# A nanobody against a RelE/ParE family protein

Let's begin with a lysine. It sat on a helix of our target, a RelE/ParE family plasmid stabilization protein from Lactobacillaceae, offering a positive charge at the end of a long, greasy stem. Every structure and binding effect that follows came from computation, with no experiment behind it.

The target: MTSEKYQIRFKGAAKQDITSLYNYLKQQFGSQVAHQKVNDLQDSISKLSNLSGLGRDASELSEVLTGYHYLHLTKNTVFYQILSNESRVEILRIYSNRMDVLEHLLSDFTDYDHNE

The starting nanobody: QVQLQESGGGLVQAGGSLTLSCAVSGLTFSIELTGWFRQAPGKEREFVAAISRSGGSTYYTDSVKGRFTISRDNAKNTVFLQMNSLKPEDTAVYYCAADRQDLGILPSYRLLWDYWGQGTQVTVSS

Backbone model:
């Protein structure tokens, strides 16, 4: 077994998801809390660089999501893809657990004509 | 497909100045934000400053405001960090970074940046 470190890259939509999360948290709890929570999320996501299989296979949620993974955290669900040939994990979306994550995943990835 | 090359690092006495340069090559038209991080021994890499493609937006971490100035020369695809009033705590490896999006209020989150240079050492002696 070879331990390999994967590069983490955020797709544009995931960067927008983080921006929206930050702005929501800032509005509700102030910028100090927003920074802390986004840092905590970044730390949790960073674990995928060494443990890309830490999340679950998204086909468990629906067969149309085969080939994707998700990491279910306390407040958020991180949707990602493992590109083994490139030693890269791509972060595709970050959803709040308060929303219907499956409904959003199916909408975002079964009629996927949005860029970034 | 985008390459970043830092230069200008070195040894300087406290109170002195240095200018770092970051030459950006490759698919430069796709880059919307370029900036600097630094990493001191035993510490995490931290955000220093960033500038948008247009130069209309600049971002600085609090500890460097008033002392560091980021600027760019778009004709040369080069971003500069003017570092004045240097302190021993500014000692670090400085990394140029670039992204295809203006990250707005998020440039401090290193994991969001797509492209990185190899770093240049800045040492500030007391």

Numbering runs sequentially along each chain, without an antibody scheme. That lysine was the target's Lys15, and the nanobody met it with its CDR3 loop, where every swap fell. Each trial was compared with the current lead, initially this starting design.

## Trial 1: Asp99Glu + Tyr109Arg

The binder's Asp99 formed a salt bridge with target Lys15, while its Tyr109 hydrogen-bonded to target His35 and lay against Val38, Asn39 and Gln42. With both swapped, the current lead was predicted to be the far better binder. The variant could not be placed reliably, leaving neither swap individually to blame.

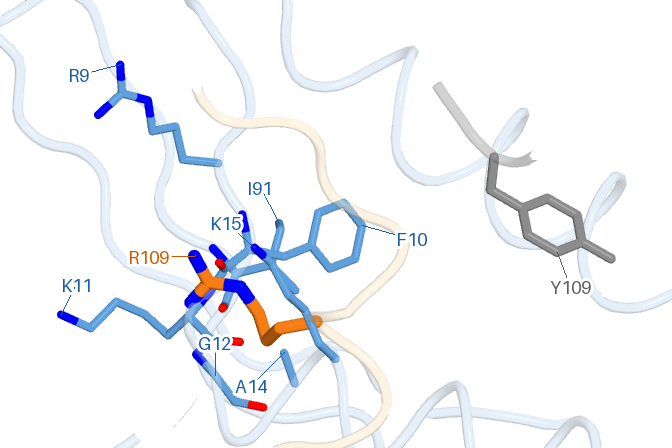
Tyr109Arg, laid onto the earlier pose, with target Arg9, Phe10 and Lys15; the old side chain is gray, the new one orange and the target blue. These views use one predicted model apiece and draw its polar contacts as dashes; only those that persist from model to model count as bonds in the text.

## Trial 2: Tyr109Asn + Tyr115Thr

Here the binder gave up Tyr109's ring beside target His35, and Tyr115, which grazed target Arg9. The pair was predicted to weaken binding greatly. No dependable pose emerged; small polar side chains may have covered too little surface.

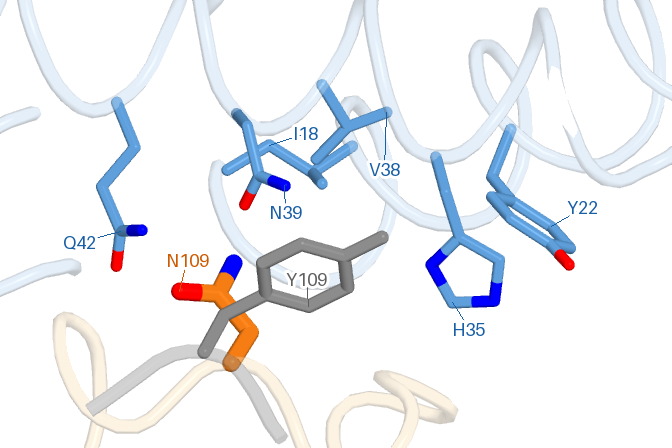
Tyr109Asn, laid onto the earlier pose, with target His35, Val38, Asn39 and Gln42.

## Trial 3: Leu106Ile + Leu112Lys

Binder Leu106 rested on target Ile18, Thr19 and Tyr22. Leu112 touched target Phe10, its backbone hydrogen-bonding to Lys15. This variant probably bound far worse, by our calculations. Its placement was uncertain, but a new positive charge near Phe10 and Lys15 was a plausible liability.

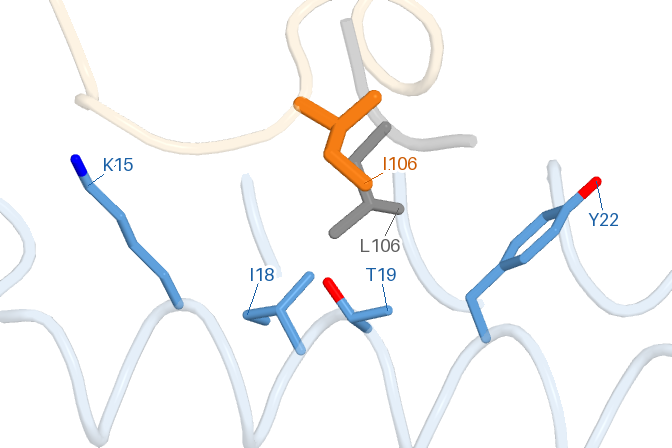
Leu106Ile with target Lys15, Ile18, Thr19 and Tyr22.

## Trial 4: Asp99Gly + Ser108Asp

The binder's Asp99 paired with target Lys15, and Ser108 brushed target His35. Predicted binding after these swaps was much weaker, with no trustworthy pose. Glycine could not supply the salt bridge, although Asp108 may also have contributed.

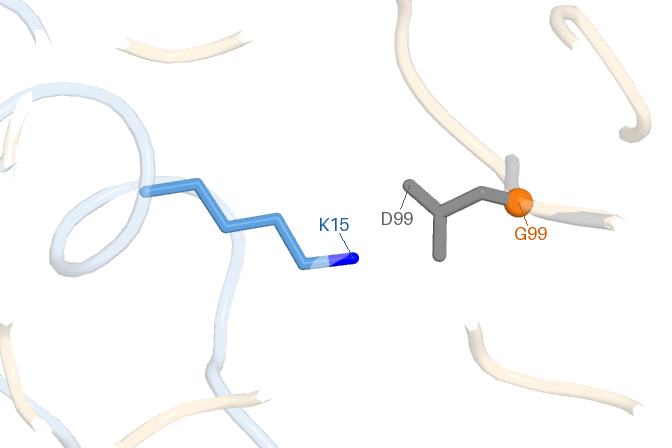
Asp99Gly, laid onto the earlier pose, with target Lys15.

## Trial 5: Leu106Val

This swap shortened the binder leucine lying across target Ile18, Thr19 and Tyr22. Modelled recognition was poorer than in the current lead. Valine kept only Tyr22, and although binder Leu112 picked up Ile18, that apparently did not repay the lost coverage.

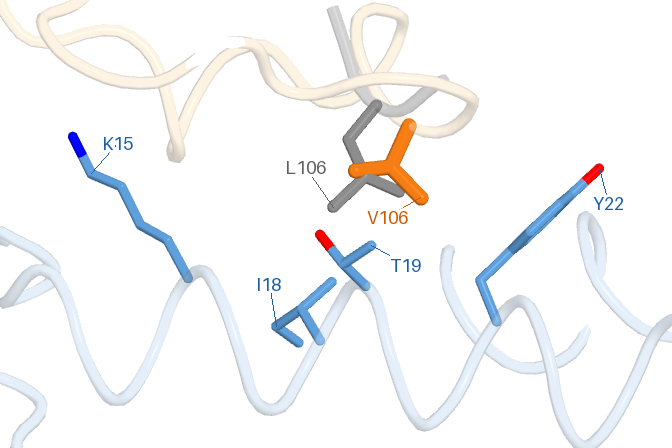
Leu106Val with target Lys15, Ile18, Thr19 and Tyr22.

## Trial 6: Pro107Ala + Arg110Ala

Binder Pro107 had no lasting contact with the target, and Arg110 only skimmed target Gln42. Incorporating both alanines was predicted to boost affinity, and this became the current lead. Contacts at both positions were unchanged and offered no explanation; perhaps the loop settled more easily.

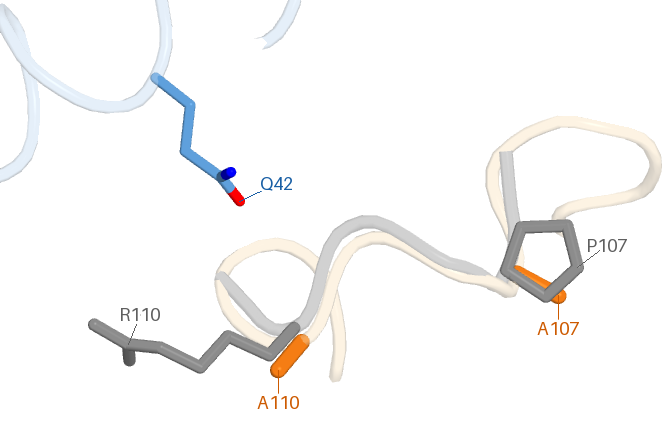
Pro107Ala + Arg110Ala with target Gln42.

## Trial 7: Leu106Val

Now the same shortening was tried alongside the alanines, with binder Leu106 still against target Ile18, Thr19 and Tyr22. The current lead was predicted to be outperformed, and valine was carried forward. This time it retained all of leucine's partners, while binder Leu112 again gained Ile18. Notice the opposite outcomes for one swap: valine's reach seemingly depended on the surrounding loop.

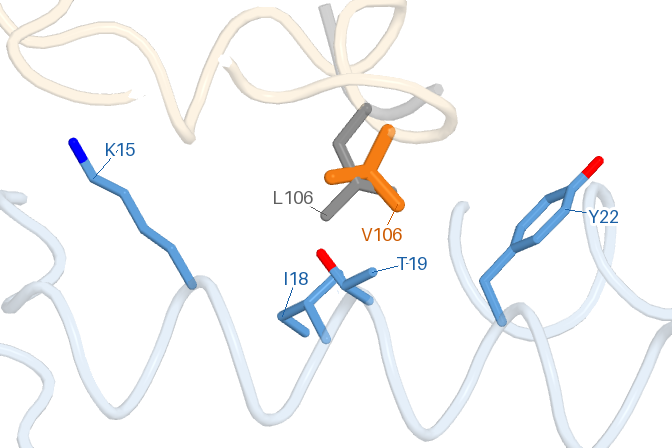
Leu106Val with target Lys15, Ile18, Thr19 and Tyr22.

## Trial 8: Tyr109Arg + Leu111His

Binder Tyr109 lay along the target helix bearing His35. Leu111 nestled among target Ile8, Phe10, Gln42, Ile45 and Ser46, with a backbone hydrogen bond to Gln42. These swaps were predicted to weaken binding. Arg109 hydrogen-bonded to Asn39 and Gln42, and His111 to Gln42, but His35, Ile8, Ile45 and Ser46 were left behind, and binder Val106 lost Ile18. The new polar bonds apparently could not replace that packing.

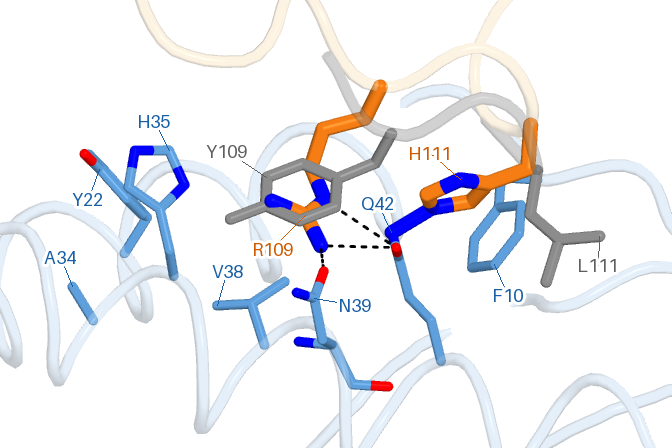
Tyr109Arg + Leu111His with target Phe10, His35, Val38, Asn39 and Gln42.

## Trial 9: Leu103Asn + Leu111Asp

In the current lead, binder Leu103 leaned on target Lys15, and Leu111 occupied the patch around target Phe10. The variant's predicted binding was far worse, and its position unresolved. Burying aspartate among hydrophobic residues would be costly, though Asn103 could share the blame.

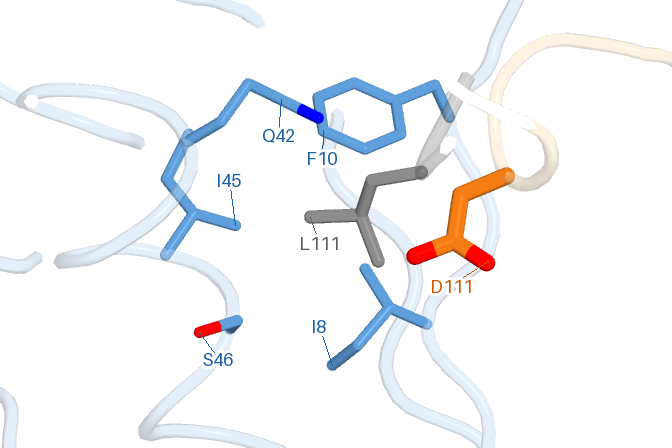
Leu111Asp with target Ile8, Phe10, Gln42, Ile45 and Ser46.

## Trial 10: Arg100Leu + Tyr109His

Binder Arg100 sat near the like charge of target Arg9, and Tyr109 hydrogen-bonded to target His35. Computed binding after this pair was much weaker. Leu100 found no steady partner. His109 hydrogen-bonded to Asn39 but lost His35, and binder Leu111 lost its backbone bond to Gln42. Any relief from repulsion was seemingly outweighed.

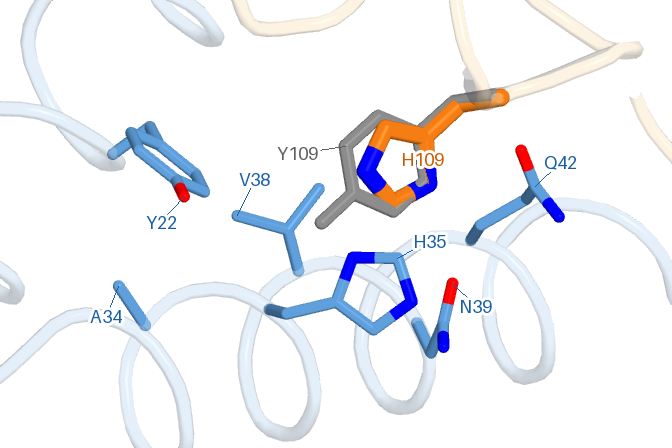
Tyr109His with target His35, Val38, Asn39 and Gln42.

## Trial 11: Leu103Ser

This swap alone replaced the binder leucine resting against target Lys15. Predicted recognition was far poorer than in the current lead. Serine made only glancing contact with Lys15 and Thr19, suggesting that the lysine's stem needed a substantial hydrophobic neighbor.

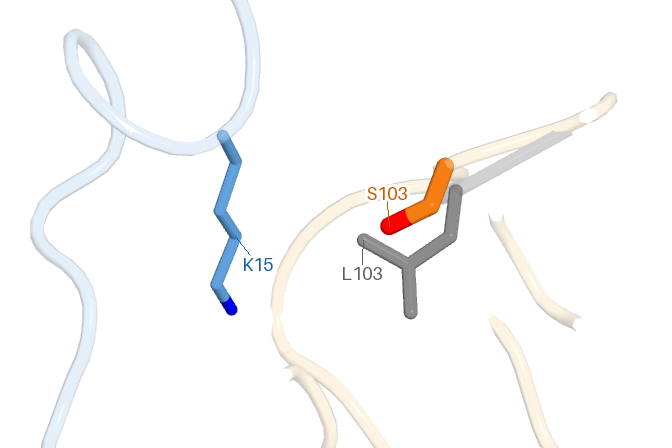
Leu103Ser with target Lys15.

## Trial 12: Leu103Val + Ala110Ser

Binder Leu103 covered target Lys15, and Ala110's backbone by now hydrogen-bonded to target Gln42. Incorporating these swaps was expected to reduce affinity. Valine still touched Lys15, but Ser110 lost the hydrogen bond, and binder Tyr109 no longer nestled against His35. Either swap might have shifted the loop.

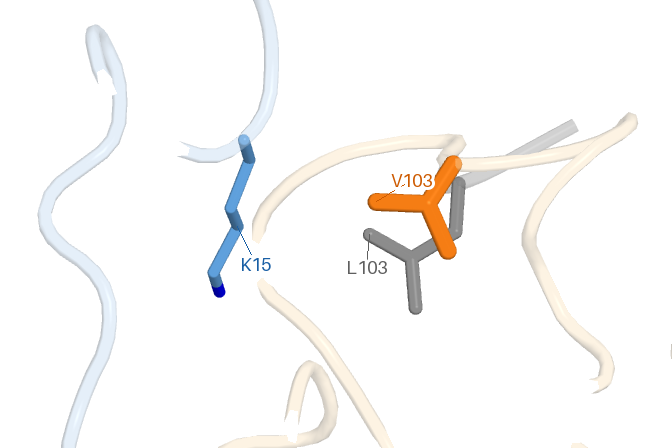
Leu103Val with target Lys15.

## Trial 13: Val106Tyr + Ala110Val

Both swaps added bulk to the binder, where Val106 met target Ile18, Thr19 and Tyr22 and where Ala110 bonded to target Gln42. The current lead was predicted to remain much the better binder. Crowding was a reasonable guess, but there was no credible pose to check it against.

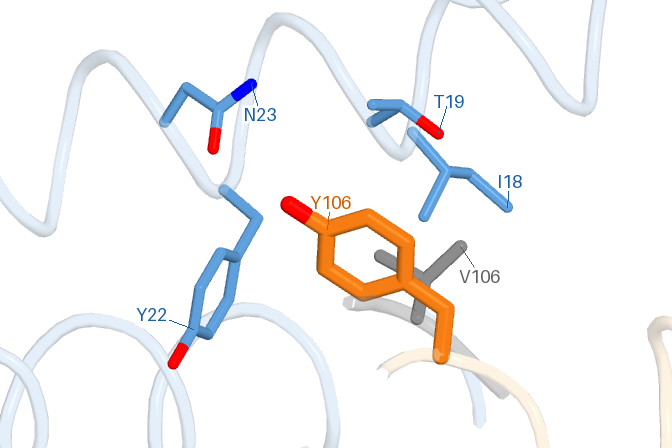
Val106Tyr with target Ile18, Thr19, Tyr22 and Asn23.

## Trial 14: Asp99Leu

Here the binder's salt bridge to target Lys15 was tested on its own. The swap was predicted to weaken binding sharply. Leucine still touched the lysine, but farther along the binder, Val106 lost Ile18, Tyr109 its packing against His35, and Leu111 its contact with Ile8. The charge pair probably helped hold the whole loop in place.

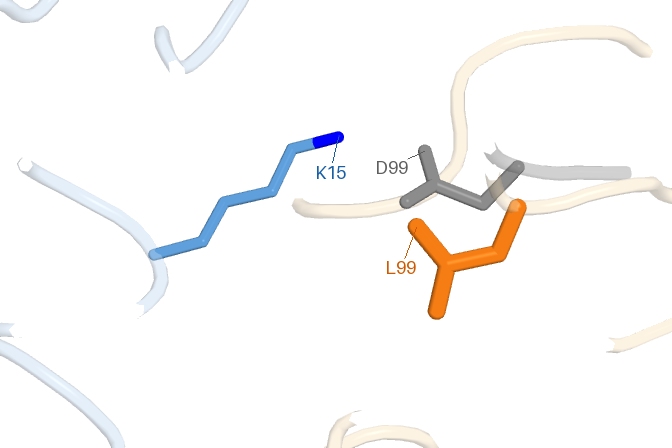
Asp99Leu with target Lys15.

## Trial 15: Arg100Tyr + Asp114Glu

Binder Arg100 faced target Arg9, and Asp114 formed another salt bridge with target Lys15. The model suggested that this variant bound worse. Tyr100 hydrogen-bonded to the backbone of Phe10 and Gly12, while the longer Glu114 paired with Arg9 instead of Lys15. Abandoning the lysine may have cost more than those gains.

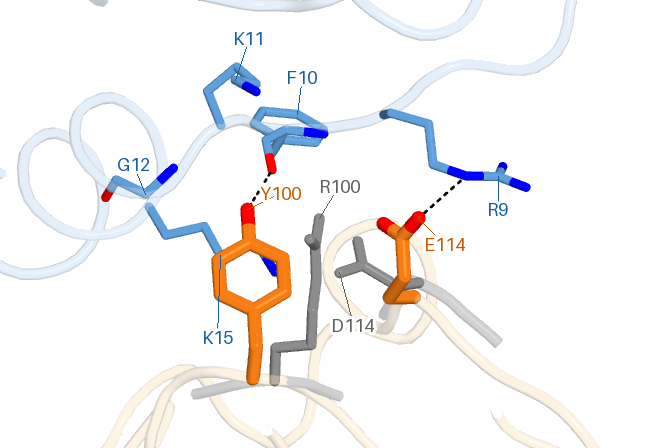
Arg100Tyr + Asp114Glu with target Arg9, Phe10, Gly12 and Lys15.

## Trial 16: Arg100Lys + Tyr109Asn

One swap kept the binder's positive charge near target Arg9; the other removed its ring from target His35, Val38, Asn39 and Gln42. Predicted binding afterward was far weaker. Lys100 made no persistent contact, Asn109 reached only Gln42, and binder Leu111 lost Ile8 and its backbone bond to Gln42. Asparagine may have been too small and polar to support its neighbors.

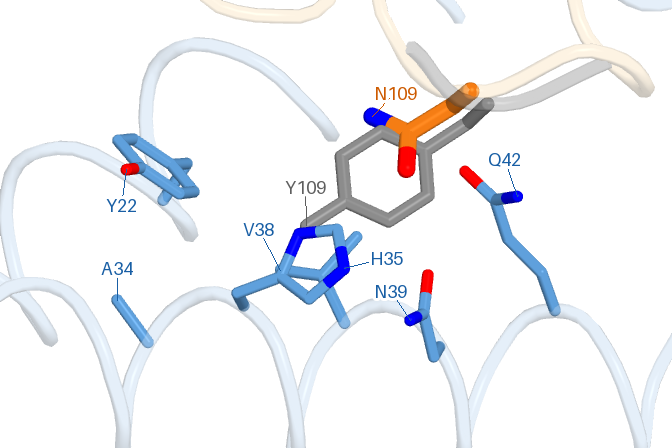
Tyr109Asn with target His35, Val38, Asn39 and Gln42.

## Trial 17: Ile105Pro + Tyr109Leu

Binder Ile105 touched target Tyr22, and Tyr109 still spanned target His35, Val38, Asn39 and Gln42. Modelled recognition improved over the current lead, and both swaps were kept. Pro105 reached Thr19 as well as Tyr22, while Leu109 held Val38, Asn39 and Gln42 without His35. So the His35 bond was dispensable here. Proline may have steadied the loop and leucine supplied enough hydrophobic cover, but their contributions were not separated.

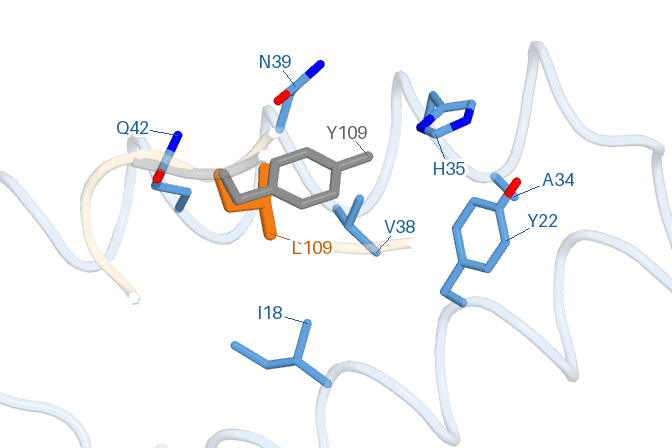
Tyr109Leu with target His35, Val38, Asn39 and Gln42.

## Trial 18: Leu109Ile

This swap moved the branch point of the binder side chain lying on target Val38, Asn39 and Gln42. Incorporating it was predicted to reduce affinity. Isoleucine lost Asn39, and binder Ala110 lost its backbone bond to Gln42. With size and hydrophobicity essentially unchanged, shape was the likely cause.

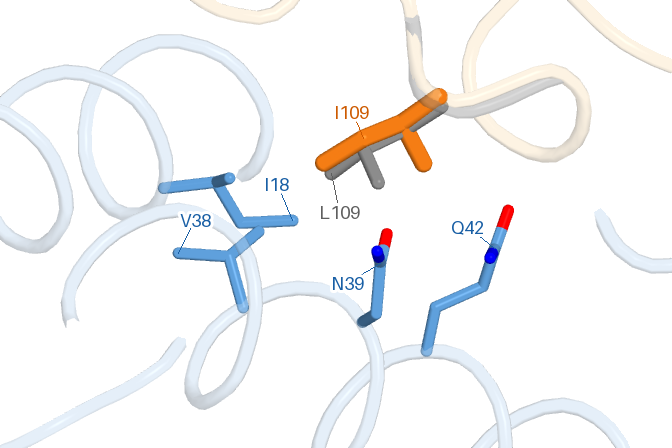
Leu109Ile with target Ile18, Val38, Asn39 and Gln42.

## What the target wanted

The best design came from trial 17 and carried Ile105Pro + Leu106Val + Pro107Ala + Tyr109Leu + Arg110Ala. It had a confidently modelled interface and was predicted to bind far better than the start.

Its sequence: QVQLQESGGGLVQAGGSLTLSCAVSGLTFSIELTGWFRQAPGKEREFVAAISRSGGSTYYTDSVKGRFTISRDNAKNTVFLQMNSLKPEDTAVYYCAADRQDLGPVASLALLWDYWGQGTQVTVSS

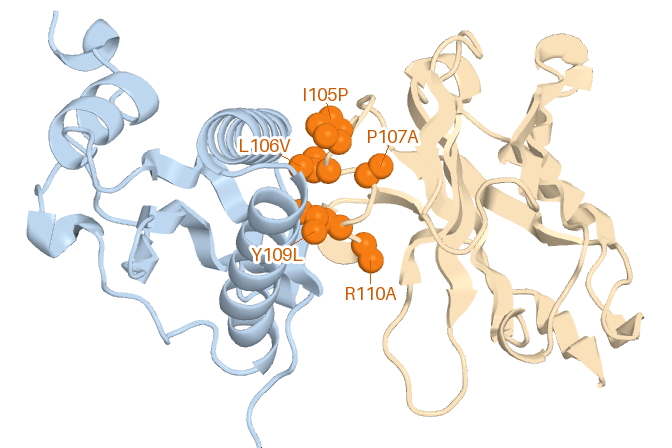
The whole final complex, with the target pale blue, the binder pale orange and side chains that differ from the start as orange spheres.

So, back to our lysine. The predictions favored meeting both parts of target Lys15: binder Asp99 and Asp114 at its charge, and Leu103 against its stem, with Gln101 alongside. In the best design, Asp114 also paired with target Arg9.

Elsewhere they favored well-fitted hydrophobic side chains. Binder Pro105 and Val106 covered the target's Ile18, Thr19 and Tyr22 patch, Leu109 lay on Val38, Asn39 and Gln42, and Leu111 and Leu112 gathered around Phe10. Alanines suited binder positions 107 and 110, and the backbone at 110 and 111 hydrogen-bonded to target Gln42.

The clearest things to avoid were losing the binder's charge at 99, serine at 103 and isoleucine at 109. Polar or charged replacements at 109, 111 and 112, and extra bulk at 106 and 110, also fared poorly, though only ever in paired swaps. Above all, the predictions favored keeping the loop's packing and backbone bonds intact over adding side-chain hydrogen bonds at their expense.